A tryptophan sits on one of the strands that form this site, among aliphatic and polar side chains and near a pair of arginines. The target is a single-stranded DNA-binding protein from Thermomonosporaceae, possibly just one domain of it, and the binder is a 115-residue nanobody. None of these nanobodies has been made or assayed, so every structure and binding effect is a prediction.

Target: MMNSDFCAEIIGHIDSDIRQIELRDGVGCSFRIQTLRTYTDEWGVLHNKPMWIPVITFDTTMTAKITRDFPRGSFVQIISRELRWNEPRQAKNGKYYNNVDFVIDAIESARNEVPADAGVIAGVTV

Starting nanobody: QVQLVESGGGLVQAGGSLRLSCAASGFDQEFASFYWYRQAPGKEREWVAAIYVLFNLKEYADSVKGRFTISRDNAKNTVYLQMNSLKPEDTAVYYCYVETEDEYWGQGTQVTVSA

Backbone model:
């Protein structure tokens, strides 16, 4: 078993329409997850921070599952084991921004429970 | 396209109440987070209250806890700030702020609390 890996857990609500992607050999999709990171600052004050995380899949079977089972607003758990670096996006001000998607490895309905050590991004209680 | 219109400000005596409204249009409000901020003359804009609609969660600054209540009326697409037990230090321009993937500010409504 190799000891190197990347794994991100994304728990939140699907915040956008499911955009389909035509592939040479099938159909993929992309969309956005709104998460809410809760943290306590050094003075003991609780804070909440909404974050928007782009996700993508190029798997036709997974696209069909998502389209069927997870409409906009669904509360989901996504496991991502791969990032996709795209060409930077050019904003209105002329600046270029990095454009990274989290590639979906697994997606399921989520319960309103957040692990204590949630990965890169954590969802919050409903 | 996005519009945020605050109303309900005015002059009130200390101990009184006001209800601010933020009428919102031009975006999917069920997916937004709504905030009230305020700015007194010569001071920095400070956060007052938030409602995270998707998460059904409300949050308040310590200075207003127990006196202010944020709420949302889905049918009217309006967010409210009920302000009770008002103090002179609550005097400020109150701003509605909305965060989706983008952010939007209202133009503000003046609240003046006289001693």
């Amino acid at each position: 078993m190799m000891n190197s890996d990347f794994c991100a857990e994304i728990i939140g609500h699907i915040d956008s329409d499911i955009r389909q992607i035509e592939l040479r050999d099938g159909v993929g999709c992309s969309f956005r997850i709104q998460t809410l990171r809760t943290y306590t600052d050094e003075w003991g004050v609780l804070h909440n921070k909404p974050m928007w995380i782009p996700v993508i899949t190029f798997d036709t079977t997974m696209t069909a599952k998502i389209t069927r089972d997870f409409p906009r607003g669904s509360f989901v758990q996504i496991i991502s084991r791969e990032l996709r670096w795209n060409e930077p996006r050019q904003a209105k001000n002329g600046k270029y921004y990095n454009n990274v998607d989290f590639v979906i490895d697994a997606i399921e309905s989520a319960r309103n429970e957040v692990p204590a050590d949630a990965g890169v991004i954590a969802g919050v209680t409903v | 396209q996005v519009q945020l219109v605050e109303s309900g400000g005015g002059l009130v005596q200390a101990g009184g109440s006001l209800r601010l409204s933020c009428a919102a249009s031009g975006f999917d409000q069920e997916f937004a987070s709504f905030y009230w901020y305020r700015q007194a003359p010569g001071k920095e804009r400070e956060w007052v209250a938030a409602i995270y609609v998707l998460f059904n969660l409300k949050e308040y600054a310590d200075s207003v806890k127990g006196r202010f209540t944020i709420s949302r009326d889905n049918a009217k697409n309006t967010v409210y700030l009920q302000m009770n037990s008002l103090k002179p230090e609550d005097t400020a321009v109150y701003y509605c702020y909305v965060e989706t993937e983008d952010e939007y500010w209202g133009q503000g409504t003046q609240v003046t609390v006289s001693a």

Residues are numbered sequentially along each chain, without an antibody numbering scheme. Mutations are always in the nanobody, and each variant is compared with the baseline, the best design up to that point.

The first variant combines Y35G and F55L. Y35 in CDR1 only grazes target P50, while F55 in CDR2 lies against target H13, Q34, T35, L36 and V124. The variant ranks far worse, and the model cannot place it reliably. Losing aromatic bulk could cost interface packing or support for the loops, but the two effects cannot be separated.

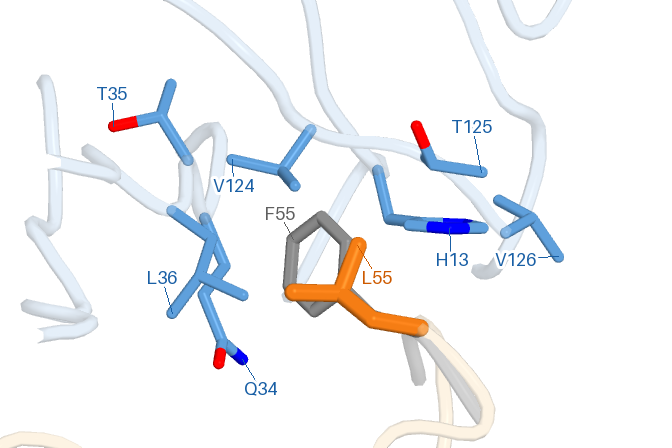
F55L laid onto the baseline pose near target H13, Q34, T35 and L36, with the old side chain gray, the new one orange and target residues blue. Throughout, dashed lines are the polar contacts of just the one model drawn; some don't hold up in repeat predictions, and the text doesn't count them.

S33R replaces a small CDR1 serine that brushes target Q34 and P50. The modelled interaction gets much weaker, with no dependable pose. A long, charged side chain may not fit this space.

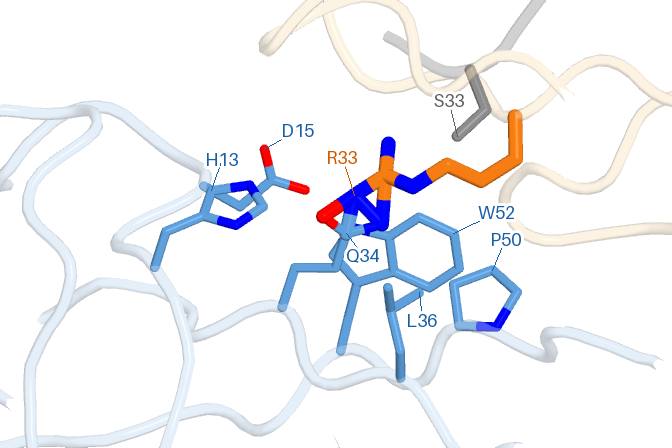
S33R with target Q34, L36, P50 and W52.

S33W puts a large aromatic ring in place of the same serine beside target Q34 and P50. This variant is far less likely to bind, by the model, and also lacks a convincing pose. Since arginine and tryptophan share little but bulk, limited room is the likely explanation.

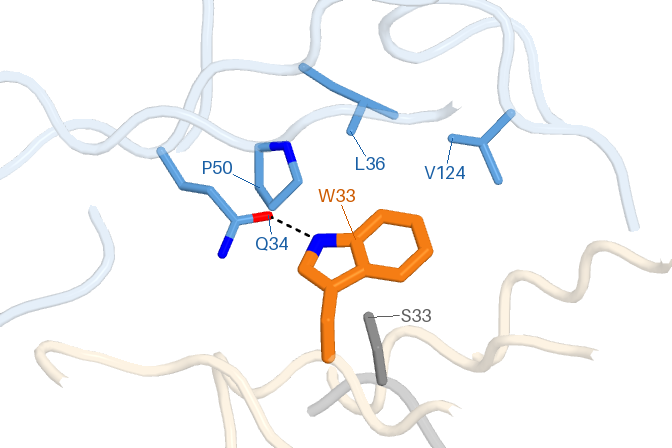
S33W with target Q34, L36, P50 and V124.

E101G removes a CDR3 glutamate that rests against target R32 and forms a salt bridge with it. The mutation is predicted to stabilize the complex and enters the baseline. G101 only skims target R32 and W52, but its neighbor T100 gains a backbone hydrogen bond to that arginine. Glycine may let the loop adopt a shape worth more than an exposed ion pair.

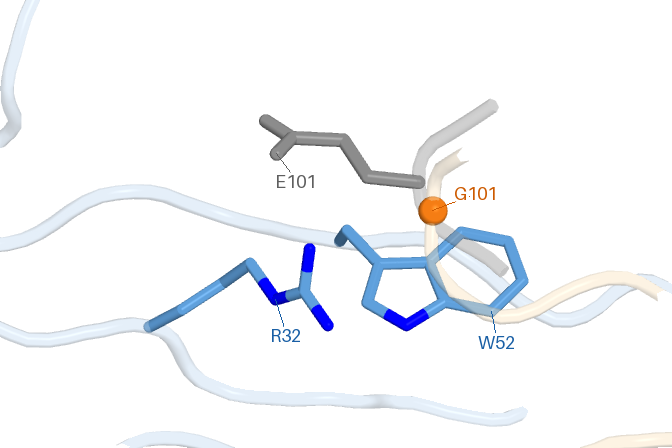
E101G with target R32 and W52.

D28S and F31L come together in CDR1. D28 forms a salt bridge with target R72, while F31 lies on target D15, R72 and G73 and makes a backbone hydrogen bond to target Q34. The pair is expected to give a much weaker binder, and no reliable pose emerges. Both mutations alter partners of the same arginine, so the lost charge, the lost ring or both could be responsible.

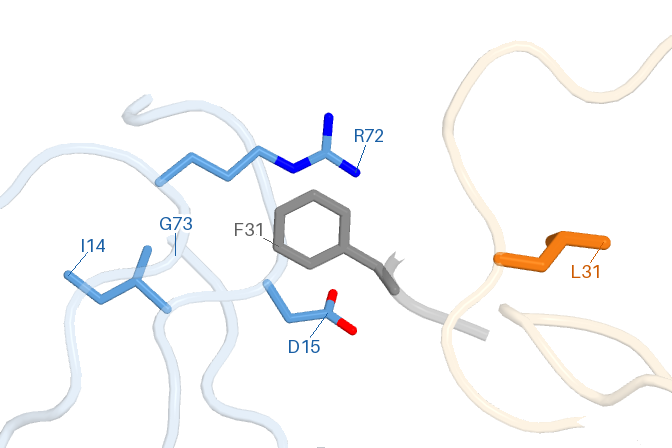
F31L laid onto the baseline pose near target I14, D15, R72 and G73.

E59T shortens a CDR2 glutamate that contacts and hydrogen-bonds to target N48. The ranking hardly moves, and the baseline stays. T59 keeps only a faint contact with the asparagine, suggesting that the hydrogen bond contributes little.

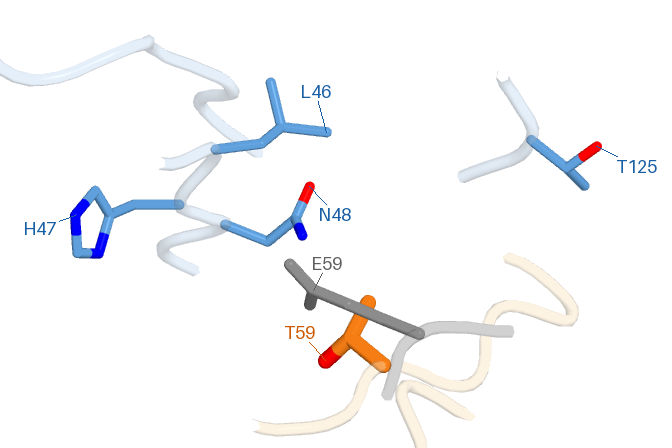
E59T with target L46, H47 and N48.

A32G takes the methyl group from a CDR1 alanine with no consistent target contact. It is predicted to destabilize the complex severely, leaving the pose uncertain. The contacts offer no explanation.

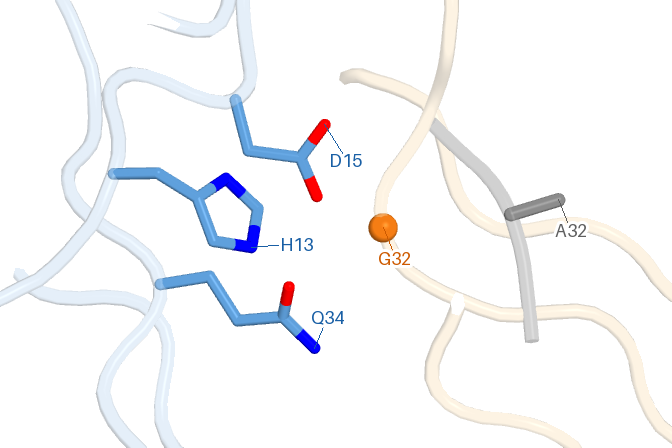
A32G with target H13, D15 and Q34.

F55W and K58I both change CDR2, where F55 covers target H13, Q34, T35 and L36 and K58 grazes target T125. The modelled interaction gets stronger, and both mutations are carried forward. W55 retains target H13, T35 and L36, reaches target F75 and hydrogen-bonds to target Q34, while I58 finds no regular partner. The pose shifts, costing nanobody Y52 its contact with target L36 and nanobody L54 its backbone hydrogen bond to target H13. An indole, with its broad face and hydrogen-bond donor, plausibly suits this partly polar patch, though its contribution is not isolated.

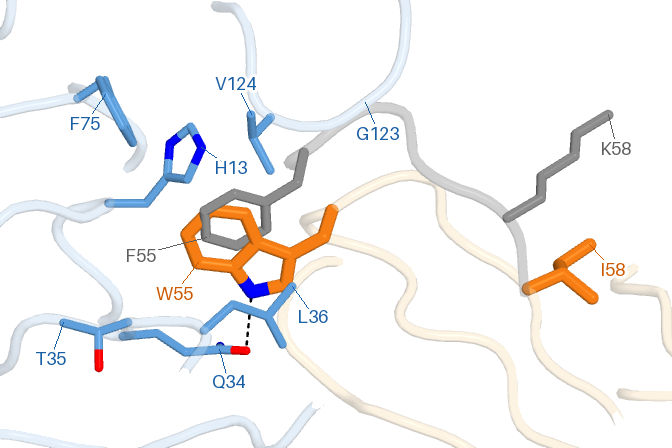
F55W and K58I with target H13, Q34, T35, L36 and F75.

L54K puts a positive charge on a CDR2 position where leucine sits against target H13 and Q34. The variant ranks much worse. K54 keeps only the histidine contact, and nanobody F31 comes off target G73. Nanobody E103 and Y104 pick up target N93, evidently without compensating. Lysine probably fills this spot less well than branched, nonpolar leucine.

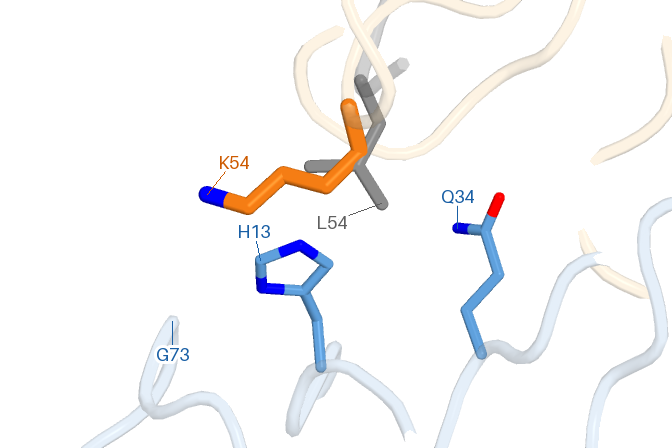
L54K with target H13, Q34 and G73.

Another variant carries Y52I, L54V and T100I. Nanobody Y52 lies on target N48 and P50 and hydrogen-bonds to that asparagine's backbone, L54 contacts target H13 and Q34, and T100 makes its backbone hydrogen bond to target R32. By the model, binding becomes far less likely, with no trustworthy pose. Isoleucine lacks tyrosine's ring and hydroxyl, and valine has less reach than leucine, but no single mutation can be blamed.

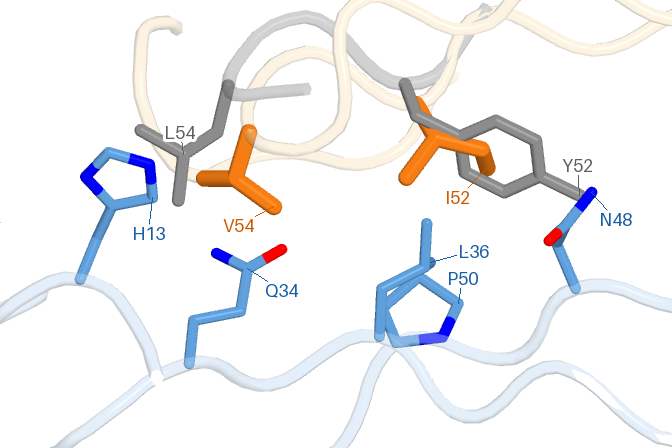
Y52I and L54V laid onto the baseline pose near target H13, Q34, N48 and P50.

E59T returns alongside E99D, shortening the glutamate bonded to target N48 and a CDR3 glutamate resting on target W52. The modelled interaction is about as strong as before, and neither mutation is kept. In a shifted pose, T59 meets target G119 while D99 stays on the tryptophan. The shorter acid seems sufficient there.

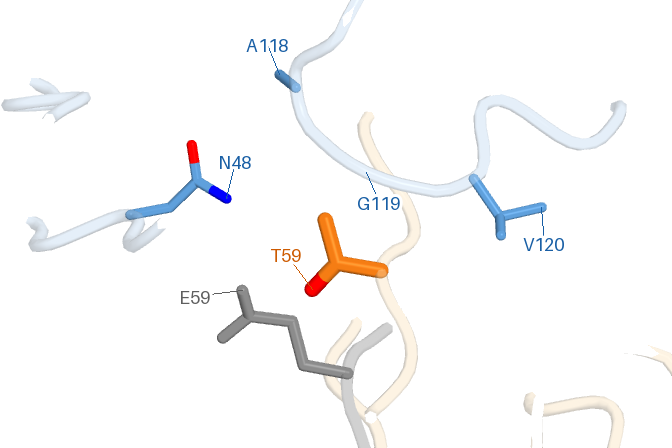
E59T with target N48, A118, G119 and V120.

W55M swaps in a flexible chain for the indole that spans target H13, T35, L36 and F75 and bonds to target Q34. The result is expected to be a far weaker binder. M55 holds only target L36, and nanobody E59 loses its packing against target N48. This single mutation suggests that the position needs a broad aromatic surface, beyond simply being hydrophobic.

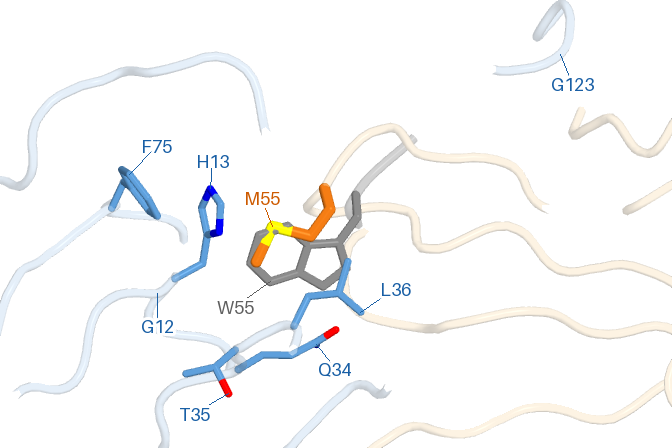
W55M with target H13, Q34, T35, L36 and F75.

S33V, N56R and E59T arrive together. S33 brushes target Q34 and P50, N56 in CDR2 has no stable partner, and E59 bonds to target N48. The variant ranks better and becomes the baseline. V33 settles against target P50 and W52, and nanobody Y52 regains target L36, while R56 and T59 only skim target I121 and N48, respectively. Valine may be compact enough to fit where arginine and tryptophan seemingly do not, offering nonpolar surface to both target rings. E59T alone is neutral on an earlier baseline, but the credit cannot be firmly divided.

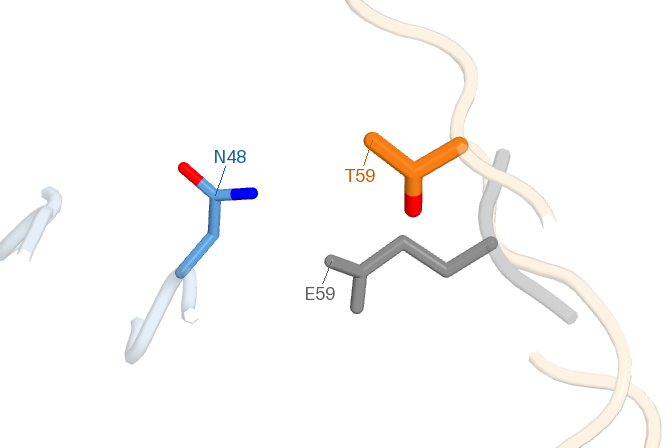
E59T with target N48.

A32G, E99D and E103N are combined. Of the old residues, only E99 has a lasting contact, with target W52. Predicted stability is essentially unchanged, so the baseline stands. D99 keeps that contact, and G32 and N103 remain unengaged. Nanobody L54 recovers its backbone hydrogen bond to target H13 and W55 adds target G12, with no net benefit.

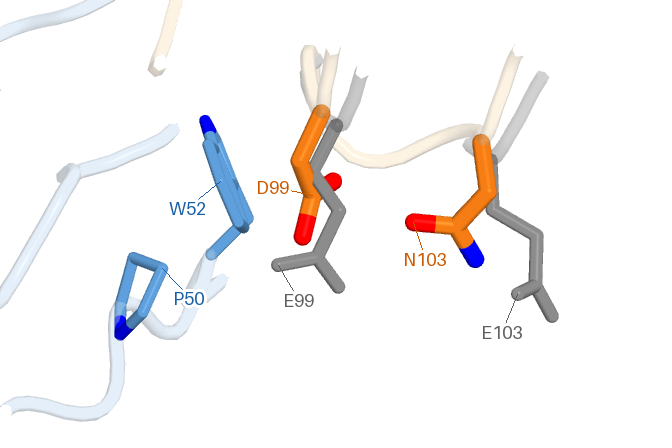
E99D and E103N with target P50 and W52.

F31N and Y52T replace two aromatics with small polar residues. F31 covers target D15, R72 and G73 and bonds through its backbone to target Q34. Nanobody Y52 lies on target L36, N48 and P50 and bonds to the asparagine's backbone. The modelled interaction weakens drastically, and no pose is credible. Lost ring packing is a likely cause, at either position or both.

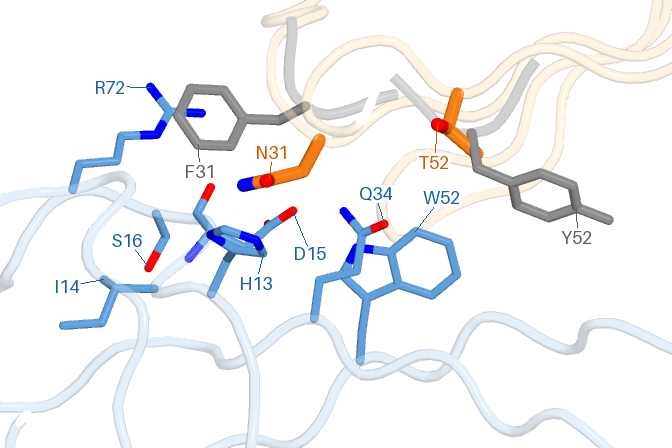
F31N and Y52T laid onto the baseline pose near target D15, Q34, W52 and R72.

A32G and E99D are paired without E103N, changing the contact-free alanine and the glutamate on target W52. The variant ranks about level with the baseline and is not adopted. G32 still has no steady partner, and D99 remains on the tryptophan. The earlier penalty for A32G therefore appears to depend on the surrounding sequence.

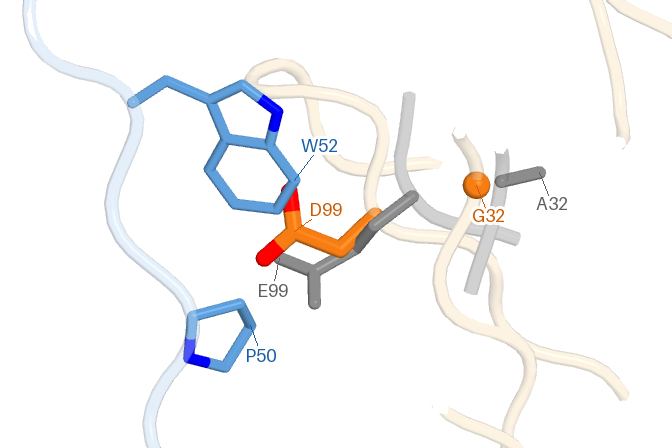
E99D and A32G with target P50 and W52.

The best design carries S33V, F55W, N56R, K58I, E59T and E101G. It ranks far better than the start, and its interface is modelled with confidence.

Final nanobody: QVQLVESGGGLVQAGGSLRLSCAASGFDQEFAVFYWYRQAPGKEREWVAAIYVLWRLITYADSVKGRFTISRDNAKNTVYLQMNSLKPEDTAVYYCYVETGDEYWGQGTQVTVSA

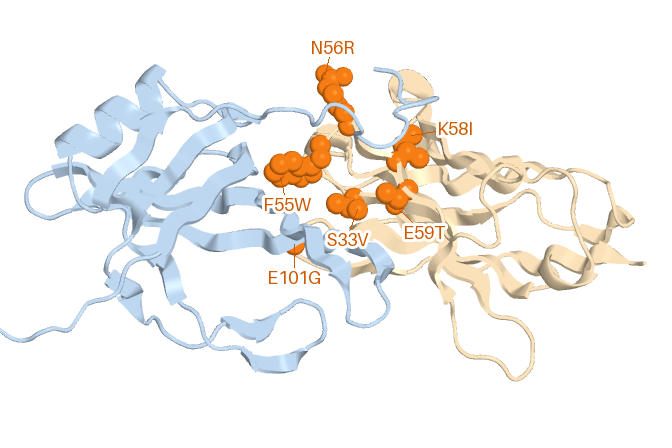
The final complex, with the target pale blue, the nanobody pale orange and the side chains that differ from the start as orange spheres.

The predictions favor a binder that spreads aromatic and compact nonpolar side chains across the target's strands. Position 55 does best with tryptophan, covering target H13, T35, L36 and F75 and bonding to target Q34. Beside it, L54 suits target H13 and Q34, and a modest side chain such as valine at position 33 fits target P50 and W52. Nanobody Y52 on target L36, N48 and P50, and F31 and D28 around target R72, are worth preserving, although they are only ever mutated in combinations.

In CDR3, the model prefers glycine at 101, with T100 making a backbone bond to target R32, and accepts either acid at 99 against target W52. Position 59 tolerates glutamate or threonine, and I58 and Y104 add contacts with target V124 and K92. The predictions argue against bulky residues at 33, lysine at 54 and giving up the ring at 55, and they accept glycine at 32 only in some backgrounds.